A tryptophan sits at the heart of this site, with tyrosines for close neighbors. The target is a tetratricopeptide repeat protein from Bradyrhizobium, and the chain studied may be one domain of it. Everything said here about binding, structures and outcomes alike, was computed, not measured.

Target sequence: MAEYDAALEIDPNDPTAYASKAITFVVSGRAREAFSPAQLALRISPRDPFAFLWHYWLCHAHLHVREYGEAIDECRRSVNLNNLYWYAYVDLTSAYGATGQLEQAQQSLTELNKLRPDFTVQWYRDLGYSISSNPQFRREFDDIVGGLRKGGAREQ

Starting binder, 72 residues: SELKEKLKDVLYKALEEKGLEQPTDDEMDEFVDELLDVAEEHDISKDPKVVRESFSFIVLPFLLSFLRRRRR

Folding the sequences together gives this model.
């Protein structure tokens, strides 16, 4: 049973518990179940110092299910709140790449490279694969990696 | 255990690298137990190298949630 469900007491007023639940859903290949808890985190604490991270996980969940417009919207909100959290630029590059918006992909990639000049597609794929062996997660992650390639990110 | 001590070490290093407040040793010890339970239940990696590399990606929200619950 998920540790943030009935087996663990979840404080209904704690946005971080819901954000953690959303992450667990994505990593377990259940990305469509992540939206409700991630959105609740933002409703509870819209001015949370970590709101950029909640917006990022909404973005990432949308990206996992190939909802590119929604992903772009959420990741742009994330970088507006914290432009140092470079994982949001990874997802933007991928979403813009997957939808053929190559100028916007290059702009996002430029910001990513400023923050992580050693970032490579291979490193990111290997990280995702090392986190979870769930086949649904990995198939979704492969789509995100493919979007990064289309967006122009360096392979190695 | 050796795994638990390695996990505590990489988490302290990750927090220092990000300029984030260090939990107490008791808090970190309890958090690592919770992290291992989550990882086991969901087949998520327990490898300290992976935990270190994924800290700001997936681990940080779990730590924040744990600390908020424990400090209330």
């Amino acid at each position: 049973m998920a540790e943030y469900d009935a087996a663990l007491e979840i404080d209904p007023n704690d946005p971080t518990a819901y954000a953690s639940k959303a992450i667990t859903f994505v990593v377990s290949g259940r990305a469509r179940e992540a939206f409700s808890p991630a959105q609740l985190a933002l409703r509870i604490s819209p001015r949370d110092p970590f709101a950029f991270l909640w917006h990022y996980w909404l973005c990432h969940a949308h990206l996992h299910v190939r909802e590119y417009g929604e992903a772009i919207d959420e990741c742009r909100r994330s970088v507006n709140l914290n432009n140092l959290y470079w994982y949001a630029y990874v997802d933007l590059t991928s979403a813009y790449g997957a939808t053929g918006q190559l100028e916007q992909a290059q702009q996002s990639l430029t910001e990513l490279n400023k923050l992580r000049p050693d970032f490579t597609v291979q490193w990111y794929r290997d990280l995702g694969y090392s986190i979870s062996s769930n086949p649904q997660f990995r198939r979704e992650f492969d789509d995100i990696v493919g979007g990064l390639r289309k967006g122009g990110a360096r392979e190695q | 255990s050796e795994l638990k001590e390695k996990l505590k070490d990489v988490l302290y290093k990750a927090l220092e690298e990000k300029g984030l407040e260090q939990p107490t040793d008791d808090e970190m010890d309890e958090f690592v137990d919770e992290l291992l339970d989550v990882a086991e239940e969901h087949d998520i990696s327990k490898d300290p190298k992976v935990v270190r590399e994924s800290f700001s990606f997936i681990v940080l929200p779990f730590l924040l949630s744990f600390l908020r619950r424990r400090r209330r």

The tryptophan is the target's W57, flanked by Y56 and, across the groove, Y87. In the starting model the binder's third helix did most of the work. Its F57 lay against W57, Y56, H60, Y87 and I131, and I58 packed against I23, W57 and I131. Farther along, F62 touched Y4, S20 and I23, while L64 met T16 and F50. Near the end of the chain the character changed: the binder's R68 and R72 paired with the target's acidic D14 and D11. The second helix and the loop after it added a smaller patch, with H42 near T24 and S28, and I44 and S45 near I131. Each mutant below was compared with the incumbent, the best design up to that point.

## I58G and P61I

I58 packed against the target's I23, W57 and I131. P61, one turn along the third helix, touched I23 and L53, and its backbone hydrogen-bonded to S20. For this mutant, predicted binding probably deteriorated, and the incumbent stayed. I61 gained contact with A19 and W54, but G58 kept only a faint touch on I23. The likely reason is lost nonpolar surface at 58, though the paired changes cannot be separated here.

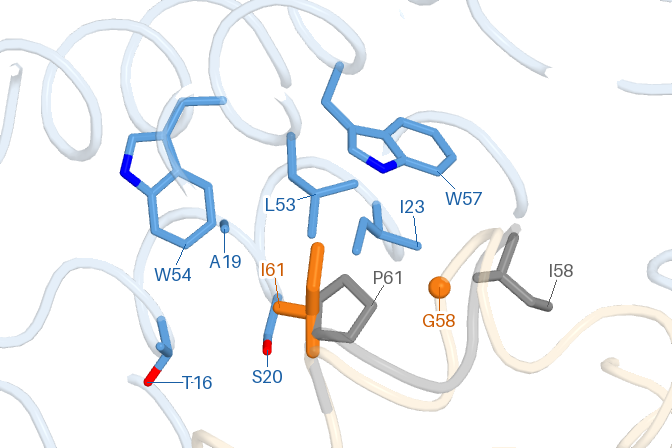
Close-up of I58G and P61I, old side chains gray, new ones orange, and target residues including I23, L53, W54 and W57 blue. Dashes in these pictures mark polar contacts in a single prediction; the description keeps to bonds found in a majority of the models.

## S56P

S56 sat on the third helix, its backbone hydrogen-bonded to the target's Y85. The change to proline made predicted binding much weaker, so it was not kept. P56 packed against Y87, but the bond to Y85 was gone. Proline lacks a backbone N–H and fits poorly within a helix, which may explain the loss.

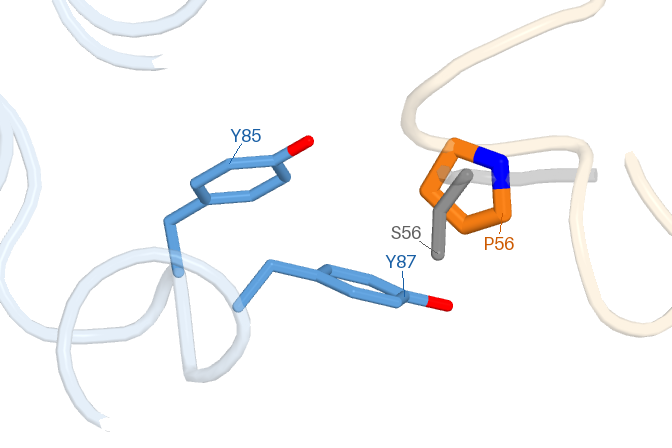
Close-up of S56P with the target's Y85 and Y87.

## H42L and S54M

H42, on the second helix, packed against the target's T24 and hydrogen-bonded to S28. S54, on the third, packed against I131. In the modelled complex, this mutant bound less favorably than the incumbent, which was retained. L42 still touched T24 and M54 still touched I131, but the bond to S28 disappeared. Leucine's side chain cannot form hydrogen bonds, a plausible cost, although M54 may have contributed too.

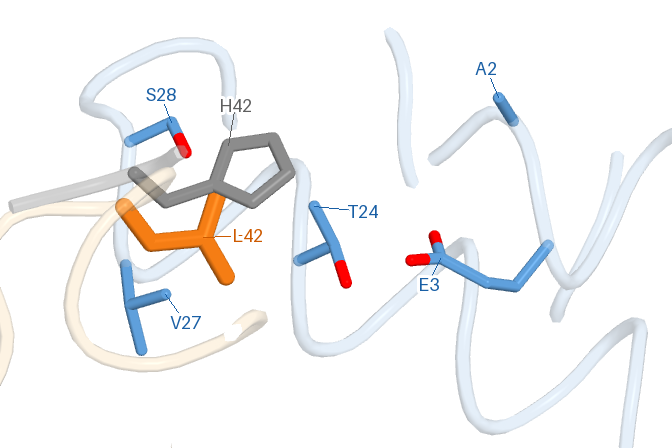
Close-up of H42L with target residues including E3, T24, V27 and S28.

## L64Y and S65R

L64 packed against the target's T16 and F50, and its neighbor S65 against T16. With both changes introduced, the predicted verdict for binding was impairment, and neither was carried forward. Y64 kept F50 but lost T16, while R65 reached T16 and A17. The backbone bond from P61 to S20 also vanished. Tyrosine's polar hydroxyl may have suited this spot less well than leucine, but the pair leaves the cause open.

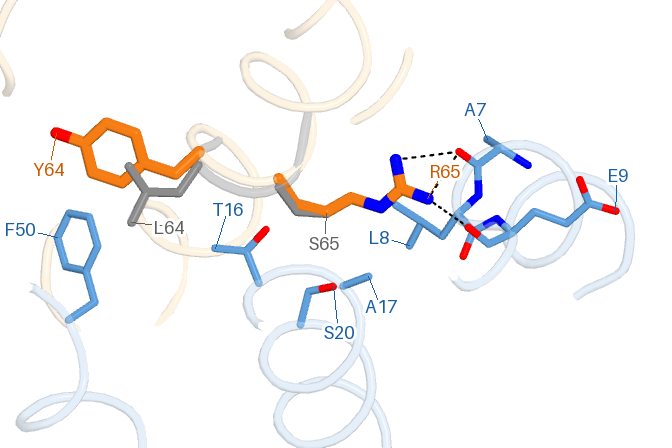
Close-up of L64Y and S65R with target residues including T16, A17, S20 and F50.

## I58S

This mutant changed I58 alone, the residue packed against the target's I23, W57 and I131. Predicted binding probably deteriorated, and by a large margin; the incumbent stood. S58 only grazed I23 and W57 and no longer met I131. A small polar side chain probably could not replace isoleucine's nonpolar surface, a reading that also fits the earlier mutant with glycine here.

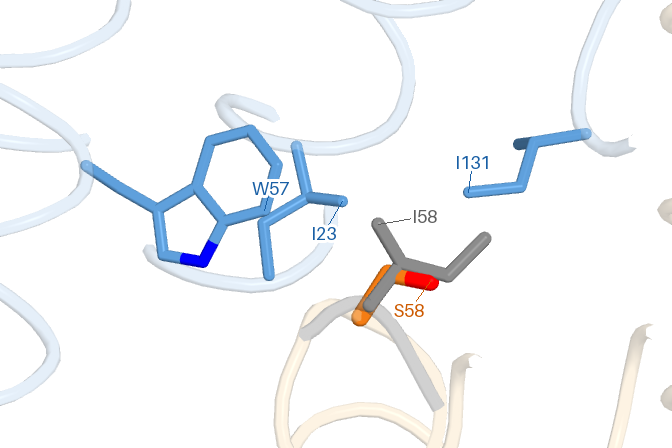
Close-up of I58S with the target's I23, W57 and I131.

## E41I and H42R

E41 lay near the target's E3, a meeting of like charges. Beside it, H42 packed against T24 and bonded to S28. Together the changes made predicted binding much weaker, and they were dropped. The binder shifted in its modelled position, neither new side chain held a steady contact, and S45 lost both its packing and its backbone bond to I131. Removing the like charge brought no visible gain; swapping histidine for the larger, charged arginine may have upset the fit.

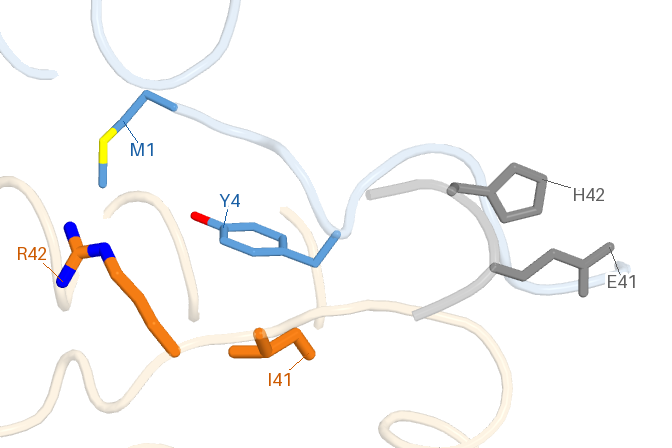
Close-up of E41I and H42R, the old binder laid onto the new pose, with the target's M1 and Y4.

## F62A

F62 packed against the target's Y4, S20 and I23 from the third helix. In the modelled complex, the alanine mutant bound less favorably than the incumbent, which remained in place. A62 still touched Y4 and gained a backbone hydrogen bond to S20, but lost I23. The smaller side chain probably buried too little nonpolar surface to compensate.

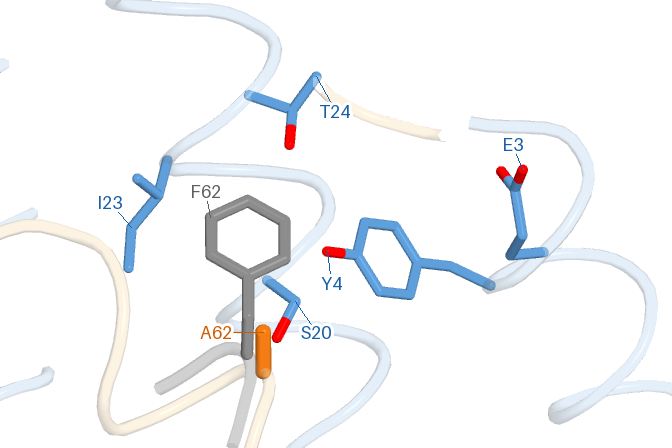
Close-up of F62A with target residues including Y4, S20 and I23.

## E41D and E53F

E41 again faced the target's E3, while E53, at the start of the third helix, only grazed Y87, W123 and L127. With this pair introduced, the predicted verdict was marked impairment, and the incumbent was unchanged. D41 made no steady contact, and F53 merely brushed Y87 and L127. The contacts do not account for so large a loss, nor do they show which change caused it.

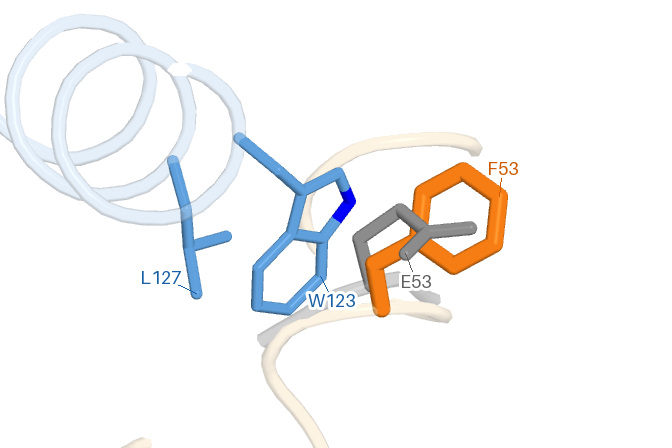
Close-up of E53F with the target's W123 and L127.

## F57Q

F57 packed against the target's Y56, W57, H60, Y87 and I131, and its backbone hydrogen-bonded to W57. For the glutamine mutant, predicted binding probably improved, and F57Q was carried forward into a new incumbent. Q57 gave up H60 and I131 but kept Y56, W57, Y87 and the backbone bond, and added a hydrogen bond to Y56. That polar contact, which phenylalanine's side chain could not make, is a likely reason.

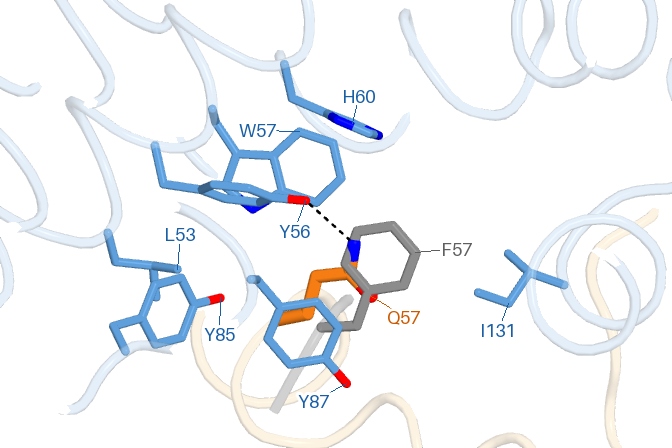
Close-up of F57Q with target residues including Y56, W57, H60 and Y87.

## S65I

In the new incumbent, S65 packed against the target's T16 and its backbone hydrogen-bonded to the same residue. Isoleucine here made predicted binding much weaker, so serine was kept. Yet I65 touched more of the target: Y4, A7, T16 and A17. The backbone bond to T16 was lost, as was the bond from R68 to the backbone of N13, but the contacts alone do not convincingly explain the size of the drop.

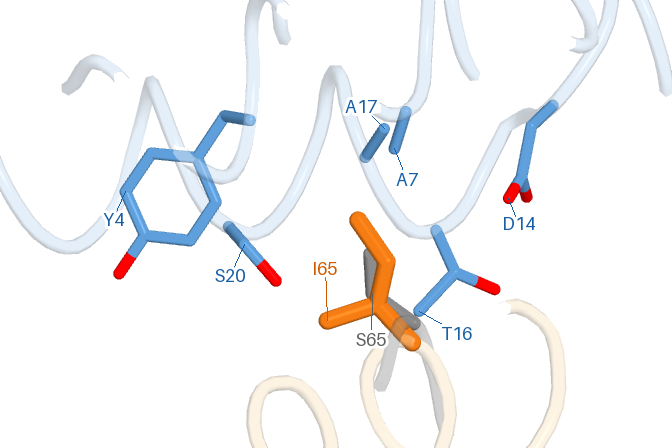
Close-up of S65I with target residues including Y4, A7, T16 and A17.

## E53W

E53 now had a backbone hydrogen bond to the target's Y87. In the modelled complex, the tryptophan mutant bound less favorably than the incumbent, and it was set aside. W53 kept the backbone bond and packed against L127, while F62 lost its contact with I23. Tryptophan is much bulkier than glutamate, and fitting it may have cost more than the new contact returned.

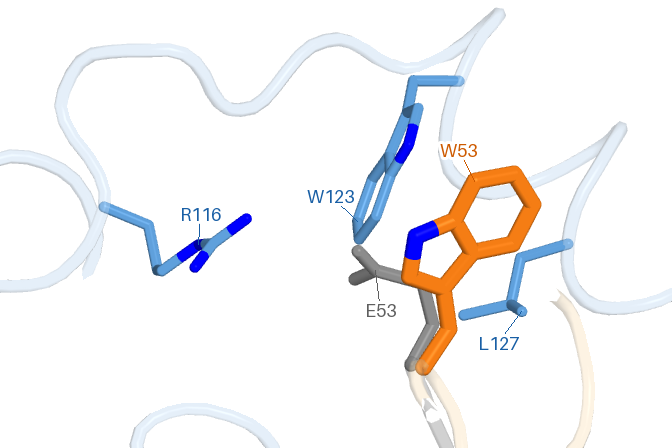
Close-up of E53W with the target's R116, W123 and L127.

## E53Q

The same residue was changed to glutamine, close to glutamate in size but uncharged. The predicted verdict for binding was essentially no change, and E53 stayed. Q53 kept the backbone bond to the target's Y87, although R68 lost its bond to the backbone of N13. The negative charge at 53 apparently mattered little.

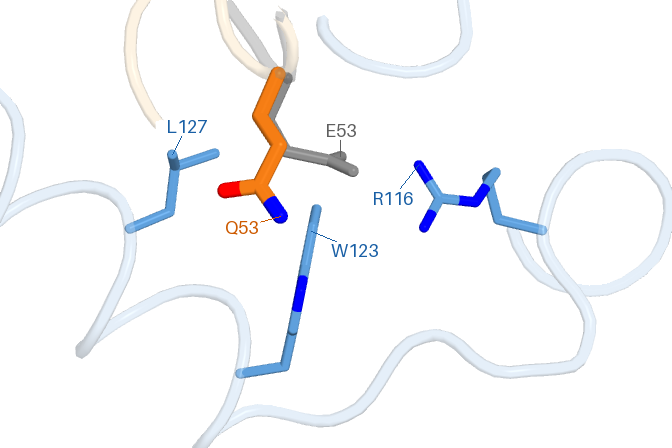
Close-up of E53Q with the target's R116, W123 and L127.

## D33F and R68K

D33, on the second helix, barely met the target's M1. R68 was far busier, with salt bridges to D11 and D14, packing against D14, and a hydrogen bond to the backbone of N13. For this mutant, predicted binding probably deteriorated, and neither change was adopted. F33 found no steady contact, and K68 kept only the salt bridge to D14. Lysine carries the same charge but has fewer hydrogen-bonding groups, a likely though unisolated part of the cost.

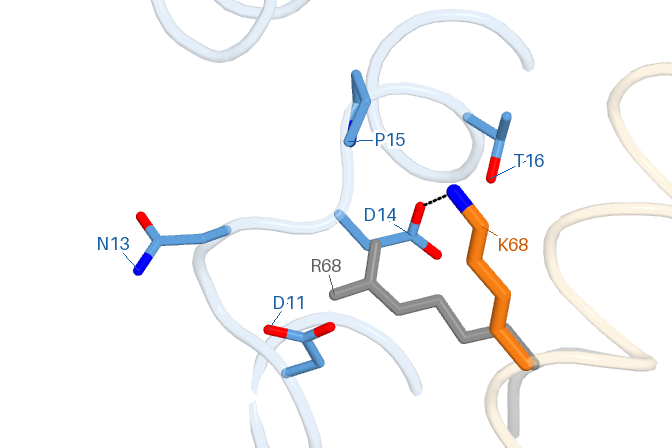
Close-up of R68K with target residues including D11, N13 and D14.

## D37P and S56T

D37 packed against the target's M1 and lay near D5, another acid. S56 lightly touched L53, Y85 and Y87. The two changes made predicted binding weaker, and the incumbent held. P37 lost steady contact, T56 still brushed L53 and Y85, and F62 let go of I23. Proline within the second helix may have disturbed it, but the pair does not settle the matter.

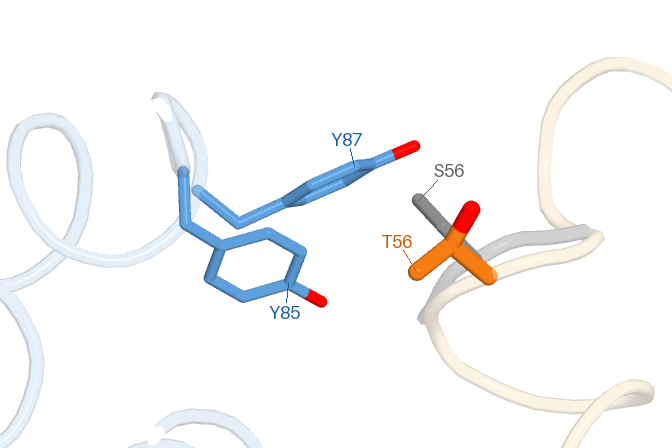
Close-up of S56T with the target's Y85 and Y87.

## Q57E

Q57, carried in the incumbent, hydrogen-bonded to the target's Y56 and packed against Y56, W57 and Y87. In the modelled complex, the glutamate mutant bound about as favorably as the incumbent, so Q57 was kept. E57 reproduced every one of those contacts, including the backbone bond to W57. Either polar side chain seemingly suited this place beside the tyrosine.

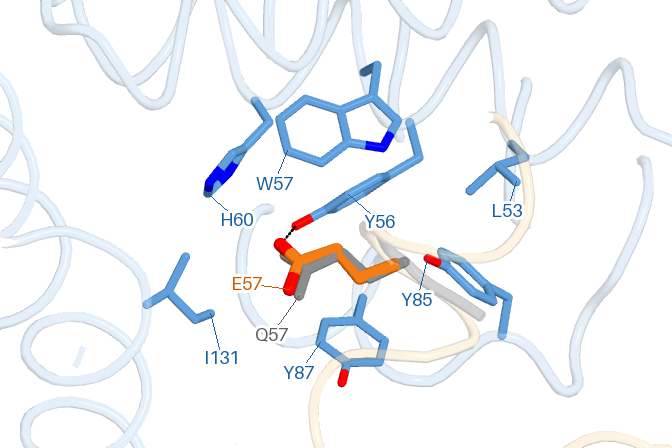
Close-up of Q57E with target residues including Y56, W57, H60 and Y87.

## V38I and S65F

V38, on the second helix, had no steady contact. S65 packed against the target's T16 and made its backbone bond there. With both changes introduced, the predicted verdict was improvement, and both joined F57Q in a new incumbent. I38 just brushed E3 and Y4, while F65 packed against Y4, A7, T16 and A17. Those are the same four residues I65 had touched, so contacts alone do not explain the contrast. Phenylalanine's aromatic ring may have helped, but V38I shares any credit.

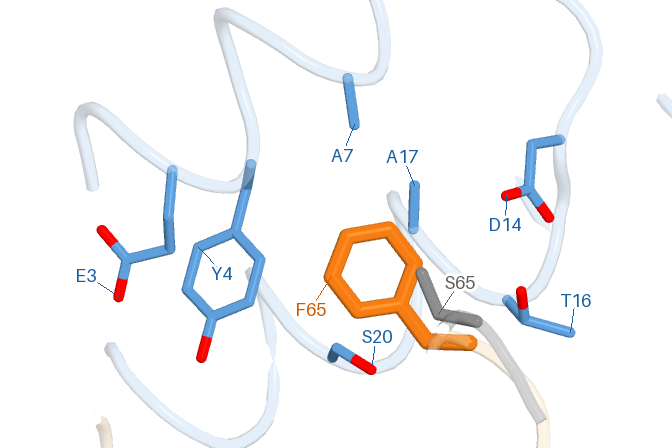
Close-up of S65F with target residues including Y4, A7, T16 and A17.

## L60I and F62W

L60 packed against the target's F50, and F62, in this incumbent, against S20. For this mutant, predicted binding probably deteriorated, and the incumbent was retained. I60 kept F50; W62 kept S20 and added a hydrogen bond to Y4. The visible contacts therefore do not explain the loss, though tryptophan's greater bulk may have been hard to accommodate.

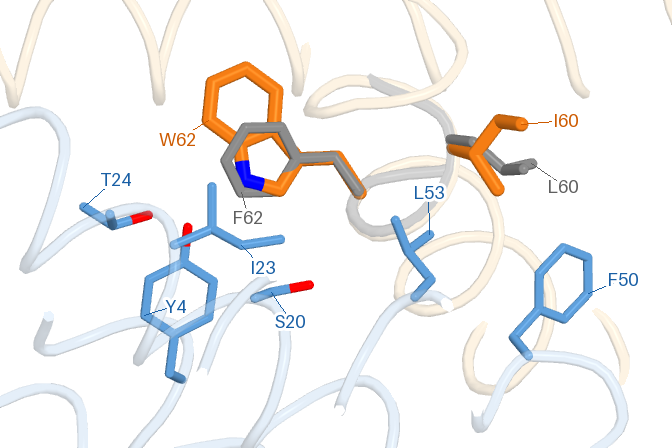
Close-up of F62W and L60I with target residues including Y4, S20, I23 and F50.

## The design that stood at the end

The overall best was the mutant carrying V38I and S65F on top of F57Q. Its predicted binding was far better than that of the starting design.

Final binder: SELKEKLKDVLYKALEEKGLEQPTDDEMDEFVDELLDIAEEHDISKDPKVVRESFSQIVLPFLLFFLRRRRR

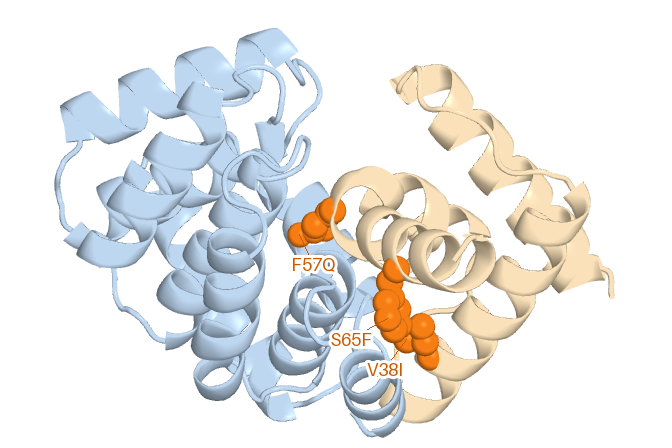
The whole final complex, target pale blue and binder pale orange, with the side chains that differ from the start as orange spheres.

## What this target wants from a binder

The predictions favor a third helix that changes character along its length. At 57, beside the target's Y56 and W57, they favor a polar side chain able to hydrogen-bond: glutamine surpassed phenylalanine, and glutamate matched it. At 58 they favor a sizeable nonpolar residue, with isoleucine facing I23, W57 and I131; serine there was costly.

Phenylalanine is the safest choice at 62, since alanine fell short and tryptophan did so in a pair. Position 65 can hold phenylalanine against Y4, A7, T16 and A17, but its benefit was seen only alongside V38I, and isoleucine fared badly despite similar contacts. Leucine at 60 and 64 remains sensible near F50, though neither was tested alone.

Toward the acidic D11 and D14, a positive charge is favored, with arginine at 68 preferred to lysine only tentatively. At 53, glutamate and glutamine are interchangeable, while tryptophan is best avoided. Proline at 56 is also to be avoided. On the second helix, H42 merits keeping, but its replacements were always tested in company. Above all, more contacts did not reliably mean better predicted binding.